A binder for this site on the DUF4249 domain-containing protein from Sphingobacterium faced a mixed chemical problem. The surface, spread over strands, loops and a helical stretch, interleaved acidic and basic side chains with aromatic and aliphatic ones. Covering the oily groups without stranding the charged ones was the task of an 89-residue helical minibinder.

Target sequence: MQRIYYIVLLFSVLLVSCEDKIDINLNDASPKVVIVGDLSNLSDQHQIRVSKTIAFNQPANSIPVNNATVQVTEVGGRTYTFQLSDQNGNYSVRNMQLRVGRSYKLSVTVEGQLYESVSSVPPYVEVEKFGLKEESIFGDIYKYVVFTFTDPVGVENYYRYLISVNKKKMEFAAVLSDKFNDGLSVSHDIANEDNDLVAGDEVVIRRQCIDKGVYRYWNDFQLTNPGSASPANPTSNITNGALGYFSTSSAKEYSTIIE

Starting binder: GRRRRGRRRRRRRRRRLEELEAKLKEILAQLEAIEAILLFAYLYFKNSDDPDEDVLELLSFLLRTVKAQIKTVKRILKQVQQWAAEIEQ

In silico complex, binder last:
């Protein structure tokens, strides 16, 4: 008898708490600026996208921001102003070659609010062996592309891999740090998300050397992407509460046909 | 005759595969529980006032390891389920 009253009372308290949660969520659901800049020394042309999240109870698509001021400054050097290049919130620049060892400051102004980020272009850690590897699990064969290299001693290094299979869109494959592998030789085994590479597949891998802030963003993404029990927003390296990230990397692309 | 002996042998193999499947599902559930605990710990330390980067990277390493183990167990489970289905034909 008395346990039933406690259960009903507890349920009533949860309903009140749910109402408070909803009010808090609505207040916290104001649009957030999303900035995505993925720049590398593979190109002297770059694009940065600026958008806003949709408020609670809106379709889950971002709304482009076409009236931002978008600038990237090489620290101690030139400022590049990105120009709106479509009506989808994309801002572009030409003749901007990223220099290894330099830092770049992003400045985005949206409706009087300033969003900033600094990203560094680390030296590229050269690949000593680019190869293929197979792994057998109960007779099923899983294929990988393998990057073997010497991890620089005494320096924290971070790596990001993107992969394209059969000329499809380049997709995220992995981010890795050298914190627990600071040794003479390191191998990274890279495959697509489903790990279903087969003989004849044409594979292009973009290998990036990235800074710590970019690593943190993609590591958060990697840990909470599909299959995660507790999804969370990746930690942005952009100030003023923006979502997204600003990355400047040294990069190379590698291609092969799977055997 | 021969058909009856073949059906008895197939039933025995199917039962063994079903037992293996059940054990793999238990292992998978345990790994997923470990993953949830590690992810909770990661998010807890990430959101603290002064996050310890060494702890976060250790938790990241453990999480990546558990996720890889879950992926492997899921692949084995799928193969065992396929073998069991083939015997039913």
């Amino acid at each position: 008898m008395q346990r039933i009253y406690y259960i009903v009372l507890l349920f009533s308290v949860l309903l009140v708490s749910c109402e408070d949660k909803i009010d808090i969520n609505l207040n916290d659901a104001s649009p957030k600026v999303v900035i995505v800049g993925d720049l590398s020394n593979l190109s002297d042309q770059h694009q940065i996208r600026v958008s806003k999240t949709i408020a609670f109870n809106q379709p889950a698509n971002s709304i482009p921001v076409n009236n931002a001021t978008v600038q990237v400054t090489e620290v101690g050097g030139r400022t590049y102003t990105f120009q709106l290049s479509d009506q989808n919130g994309n801002y572009s620049v030409r003749n901007m070659q990223l220099r290894v060892g330099r830092s770049y400051k992003l400045s985005v102004t949206v409706e009087g609010q300033l969003y900033e980020s600094v990203s560094s272009v680390p030296p590229y850690v050269e690949v000593e062996k680019f190869g293929l590897k197979e792994e057998s699990i109960f007779g099923d064969i899983y294929k990988y592309v393998v990057f073997t290299f010497t991890d620089p001693v005494g320096v924290e290094n971070y790596y990001r891999y993107l992969i394209s299979v059969n000329k499809k869109k380049m997709e995220f494959a992995a981010v890795l740090s050298d914190k627990f592998n600071d040794g003479l030789s390191v191998s990274h085994d890279i495959a697509n998300e489903d790990n279903d590479l087969v003989a004849g597949d044409e594979v292009v891998i973009r290998r990036q050397c990235i800074d710590k802030g970019v690593y943190r963003y993609w590591n958060d993404f990697q840990l909470t992407n599909p299959g995660s029990a507790s999804p969370a927003n990746p930690t942005s390296n952009i100030t003023n509460g923006a979502l997204g990230y600003f990355s400047t990397s040294s990069a190379k692309e590698y291609s092969t046909i799977i055997e | 005759g021969r058909r009856r002996r073949g059906r008895r042998r197939r039933r025995r193999r199917r039962r063994r595969l079903e037992e293996l499947e059940a054990k793999l599902k238990e292992i998978l559930a345990q790994l997923e529980a470990i993953e949830a605990i590690l992810l909770f710990a990661y998010l807890y330390f990430k959101n603290s006032d002064d996050p310890d980067e060494d702890v976060l990277e250790l938790l990241s390493f453990l999480l990546r390891t558990v996720k890889a183990q879950i992926k492997t167990v899921k692949r084995i489970l799928k193969q065992v389920q396929q073998w069991a289905a083939e015997i039913e034909q």

All structures and binding outcomes here were predicted by computation, with no affinity measurements behind them. Each step altered the working design, meaning the best one found up to that point.

## Step 1: E53V

With E53V, the complex was predicted to form less readily. In the starting design, E53 on the binder's second helix made salt bridges with the target's K212 and R216. Valine is short and uncharged, so it could offer these basic residues no counter-charge, a likely reason for the setback. The variant could not be placed reliably on the target, and glutamate stayed.

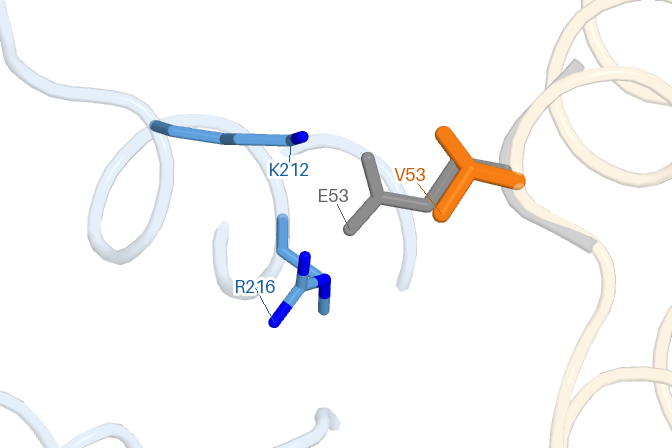
E53V laid onto the earlier design's pose near K212 and R216, with the old side chain gray, the new one orange and target residues blue. Only one of the repeated predictions is pictured each time, with dashes for its possible hydrogen bonds; the text follows the consensus of the predictions, so the two can differ.

## Step 2: I76M

I76M made the binder bind the target far better in the prediction. Farther along the second helix, I76 had rested against the target's I137 and F138, whereas methionine touched only F138. Nearby, the binder's R75 gained contact with I137 and a hydrogen bond to Y144. The binder's Y42 also settled against the target's D220, while hydrogen bonds from its K46 to T235 and its K71 to the E193 backbone disappeared.

A flexible, unbranched side chain may have fitted the aromatic ring more comfortably and let its neighbors reseat, although the contacts alone did not explain so large a gain. I76M entered the working design.

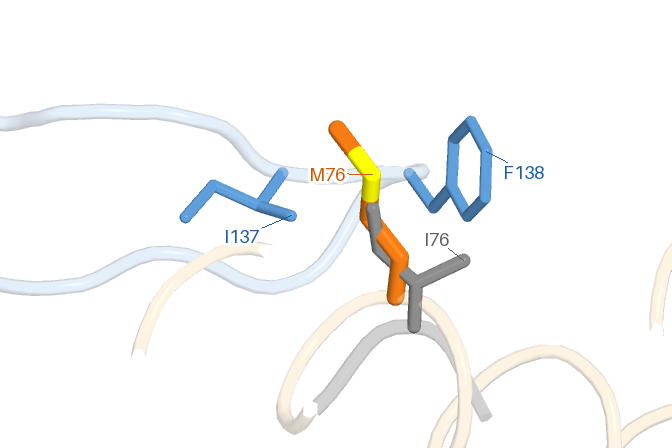
I76M beside the target's I137 and F138.

## Step 3: Q79K

Q79K probably left the binder binding more tightly, according to the model. Glutamine, a helical turn beyond M76, had lain against the target's F138. Lysine preserved that contact and reached D140 to form a salt bridge. Its hydrocarbon stem and charged tip seemed well suited to an aromatic ring with an acid next door. The binder's Y42 lost its close packing with D220, but the change was carried forward.

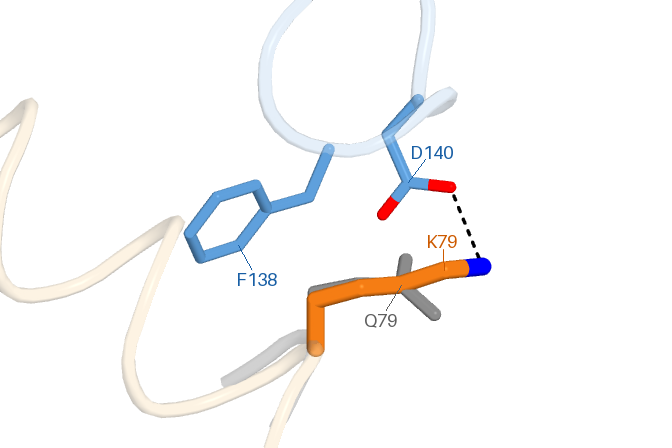
Q79K with the target's F138 and D140.

## Step 4: L58I+F61A+M76F

Relative to the working design, L58I+F61A+M76F made the predicted interaction far weaker. On the second helix, L58 had only grazed the target's F180, F61 had pressed against it, and M76 had covered F138. No dependable arrangement of the complex emerged afterward.

Alanine removed an aromatic partner for F180, phenylalanine put a rigid ring in place of the pliable methionine, and isoleucine added branching near the backbone. Any of these could have hurt, and the set was discarded without their effects being separated.

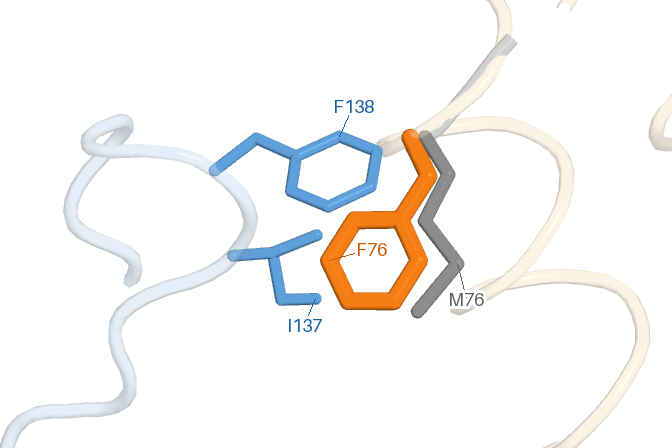
M76F laid onto the earlier design's pose, with the target's I137 and F138.

## Step 5: E57K+S60H+L63A

After E57K+S60H+L63A, the modelled complex formed far less readily. The binder's E57 had hydrogen-bonded to the target's S177 and Y215 while lying against K179. Further along, S60 had hydrogen-bonded to N219, and L63 had touched L223. The changes reversed a charge, enlarged a small polar residue and trimmed a hydrophobic one all at once. The variant's position on the target was uncertain, this step alone could not apportion blame, and none of the changes was kept.

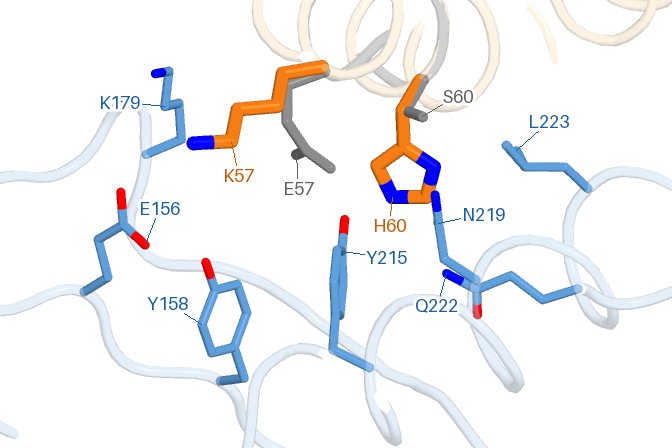
E57K and S60H laid onto the earlier design's pose, among target residues including K179, Y215, N219 and L223.

## Step 6: E57K

E57K by itself made the binder bind far worse in the computation, again without a trustworthy placement. Glutamate could accept hydrogen bonds from the hydroxyls of the target's S177 and Y215 and complement the positive K179. Lysine could not accept those bonds and would presumably repel K179. The reversal was thus enough to account for a loss like that in step 5, leaving the effects of S60H and L63A unknown. E57 was retained.

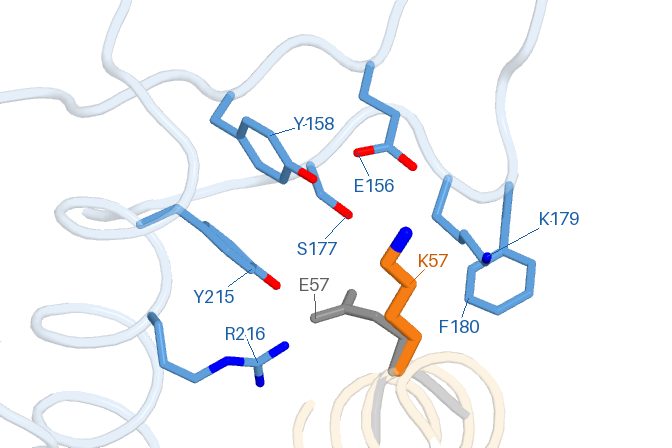
E57K laid onto the earlier design's pose, near the target's S177, K179, F180 and Y215.

## Step 7: E53D

E53D probably left the binder holding the target about as tightly, by prediction. In the working design, E53 paired with the target's K212, and the shorter aspartate formed salt bridges with both K212 and R216. Read alongside the valine result, this suggested that negative charge mattered more here than side-chain length. The working design was unchanged.

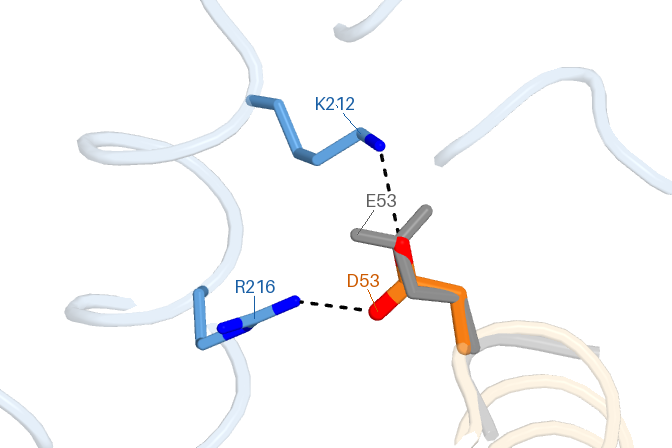
E53D near the target's K212 and R216, with the old binder laid onto the new pose.

## Step 8: L77I

Compared with the working design, L77I made the computed interaction neither stronger nor weaker. Neither residue at this second-helix position kept a steady contact with the target, so exchanging the isomers plausibly mattered little. A contact appeared elsewhere, between the binder's F40 and the target's C18, without evident benefit. Leucine remained.

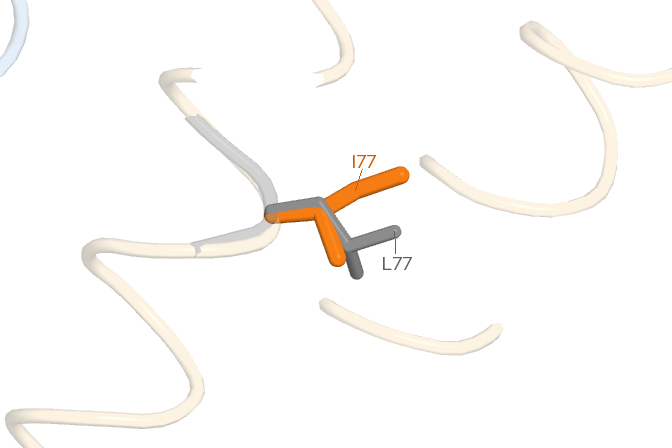
L77I with the old binder laid onto the new pose and no target residue close enough to draw.

## Step 9: K46I

With K46I, the complex was expected to form about as readily. K46, on the binder's first helix, had made a salt bridge with the target's D220. Isoleucine gave that up and leaned against R216, while the binder's Y42 regained its packing with D220. Either the new contacts compensated or the salt bridge had been worth little, as is common for solvent-exposed ion pairs. The change was not adopted.

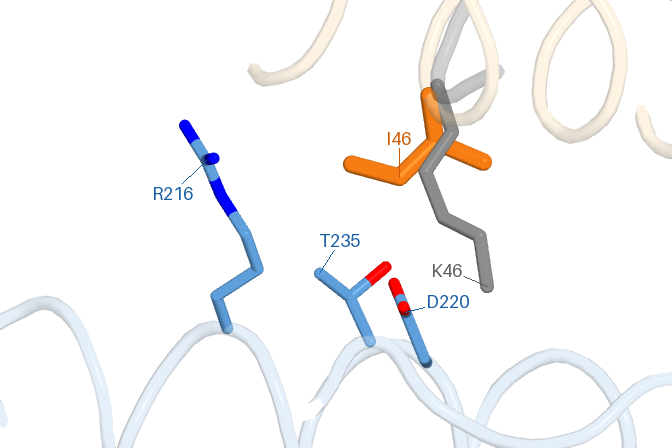
K46I among the target's R216, D220 and T235, with the old binder laid onto the new pose.

## Step 10: Y42M+K46Y+R75Q

Y42M+K46Y+R75Q gave a binder predicted to bind far worse. On the first helix, Y42 had hydrogen-bonded to the target's D220 and touched L223, and K46 had paired with D220. On the second, R75 had stretched across I137, Y142 and N195 and hydrogen-bonded to Y144.

The variant had no convincing bound arrangement. Losing the lysine had been tolerated in step 9, so suspicion fell on the missing Y42 hydroxyl, the shortened residue 75 or the bulk of the new tyrosine, none tested alone. The set was dropped.

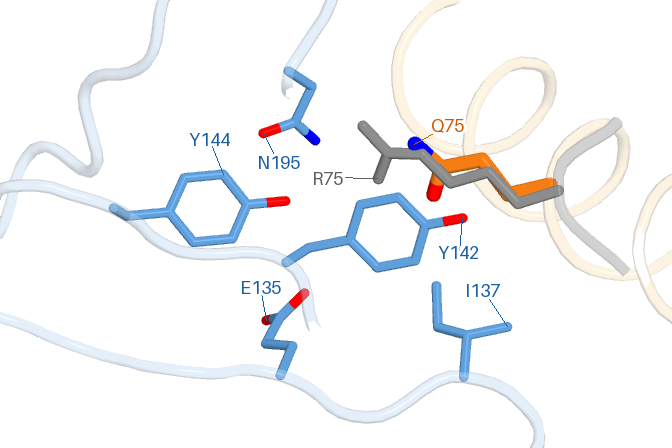
R75Q with the target's E135, I137, Y142, Y144 and N195.

## Step 11: L39M

L39M probably left the modelled binding about as tight as before. On the first helix, L39 had just brushed the target's L223, T224 and S230. Methionine made firmer contact with L223, but several binder residues already surrounded that leucine, so another may have added little. L39 stayed.

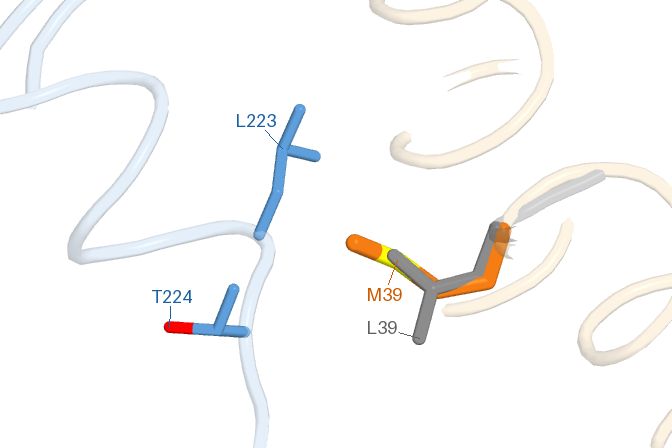
L39M near the target's L223 and T224, with the old binder laid onto the new pose.

## Step 12: E53D+S60T+R64L

Against the working design, E53D+S60T+R64L made the predicted interaction stronger. Aspartate preserved the salt bridge with the target's K212. Threonine kept serine's hydrogen bond to N219 and added contact with L223, as its extra methyl group might allow. R64 had only skimmed Y215, N219, Q222 and L223, whereas leucine nestled against L223.

Since E53D alone had been neutral, better hydrophobic cover of L223 from the second helix was a plausible explanation, though neither S60T nor R64L was isolated. All three changes joined the working design.

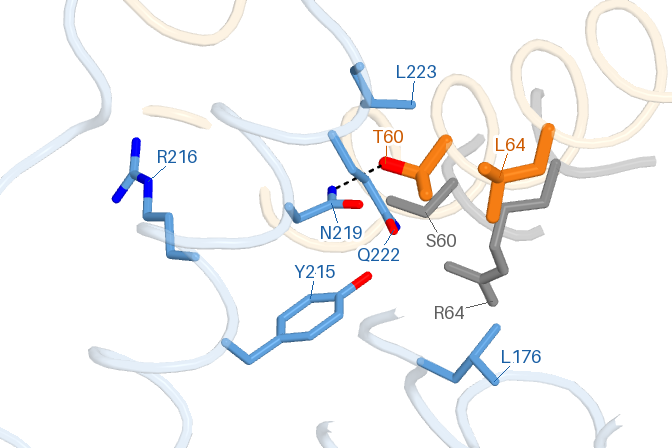
R64L and S60T among target residues including Y215, N219, Q222 and L223.

## Step 13: K46R

With K46R, the complex was computed to form about as readily. Lysine now lay against the target's D220, formed a salt bridge with it and hydrogen-bonded to the N233 backbone, and arginine reproduced all of this. A new contact between the binder's I37 and the target's F11 brought no clear advantage. Position 46 again looked tolerant, and lysine was kept.

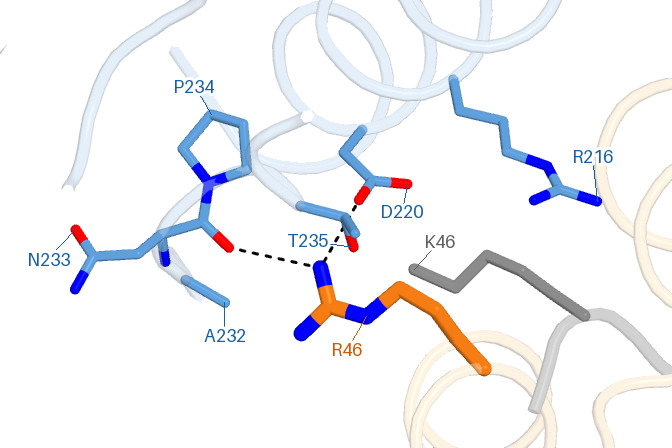
K46R with target residues including R216, D220, N233 and T235.

## Step 14: A68K

A68K made the binder bind no differently to speak of in the prediction. Neither alanine nor lysine at this second-helix position engaged the target consistently, so the added charge apparently found no partner. The change was left out.

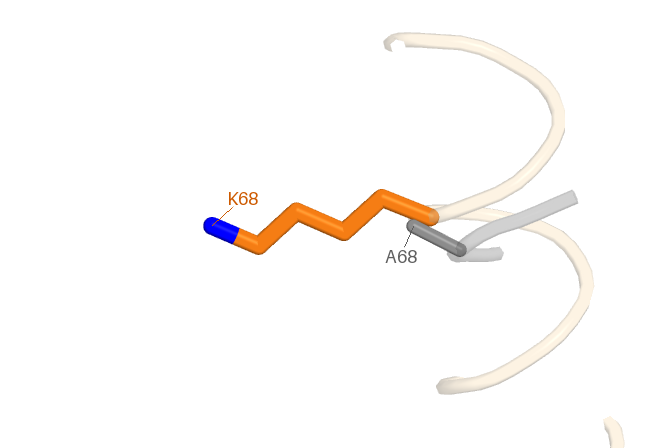
A68K, with no target residue near enough to be drawn.

## What the target wanted

The best design carried E53D+S60T+R64L+I76M+Q79K. It was predicted to bind far better than the starting binder, through a confidently modelled interface.

Final binder: GRRRRGRRRRRRRRRRLEELEAKLKEILAQLEAIEAILLFAYLYFKNSDDPDDDVLELLTFLLLTVKAQIKTVKRMLKKVQQWAAEIEQ

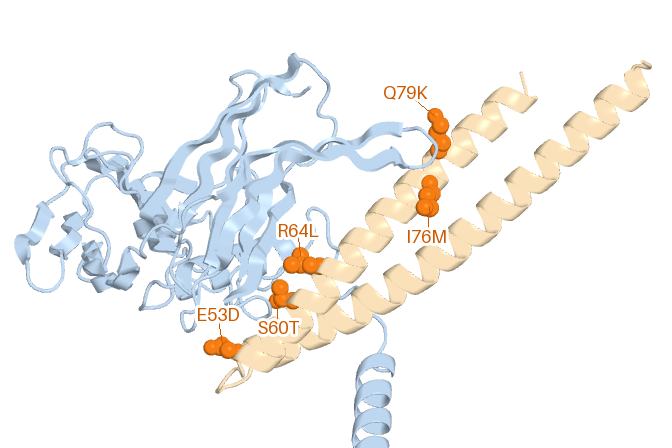
The final complex, with the target pale blue, the binder pale orange and side chains that differ from the start as orange spheres.

The predictions favored acids facing the target's basic residues: glutamate or aspartate at binder position 53 for K212, and glutamate at 57 for S177, Y215 and K179. The binder's D54 also paired with K179, but was never varied.

They also favored cover for the exposed hydrophobic groups. Around the target's F138, flexible M76 gave the largest gain, and K79 added a salt bridge to D140, with V80 and W83 completing the patch. Around the target's L223, T60 and L64 joined Y42, L63 and K67, with threonine preserving the hydrogen bond to N219.

The clearest things to avoid were valine in place of the acid at 53 and lysine at 57. The binder's Y42, F61 and R75 seemed worth preserving, although they were replaced only in combinations. Single changes at binder positions 39, 46, 68 and 77 made little predicted difference.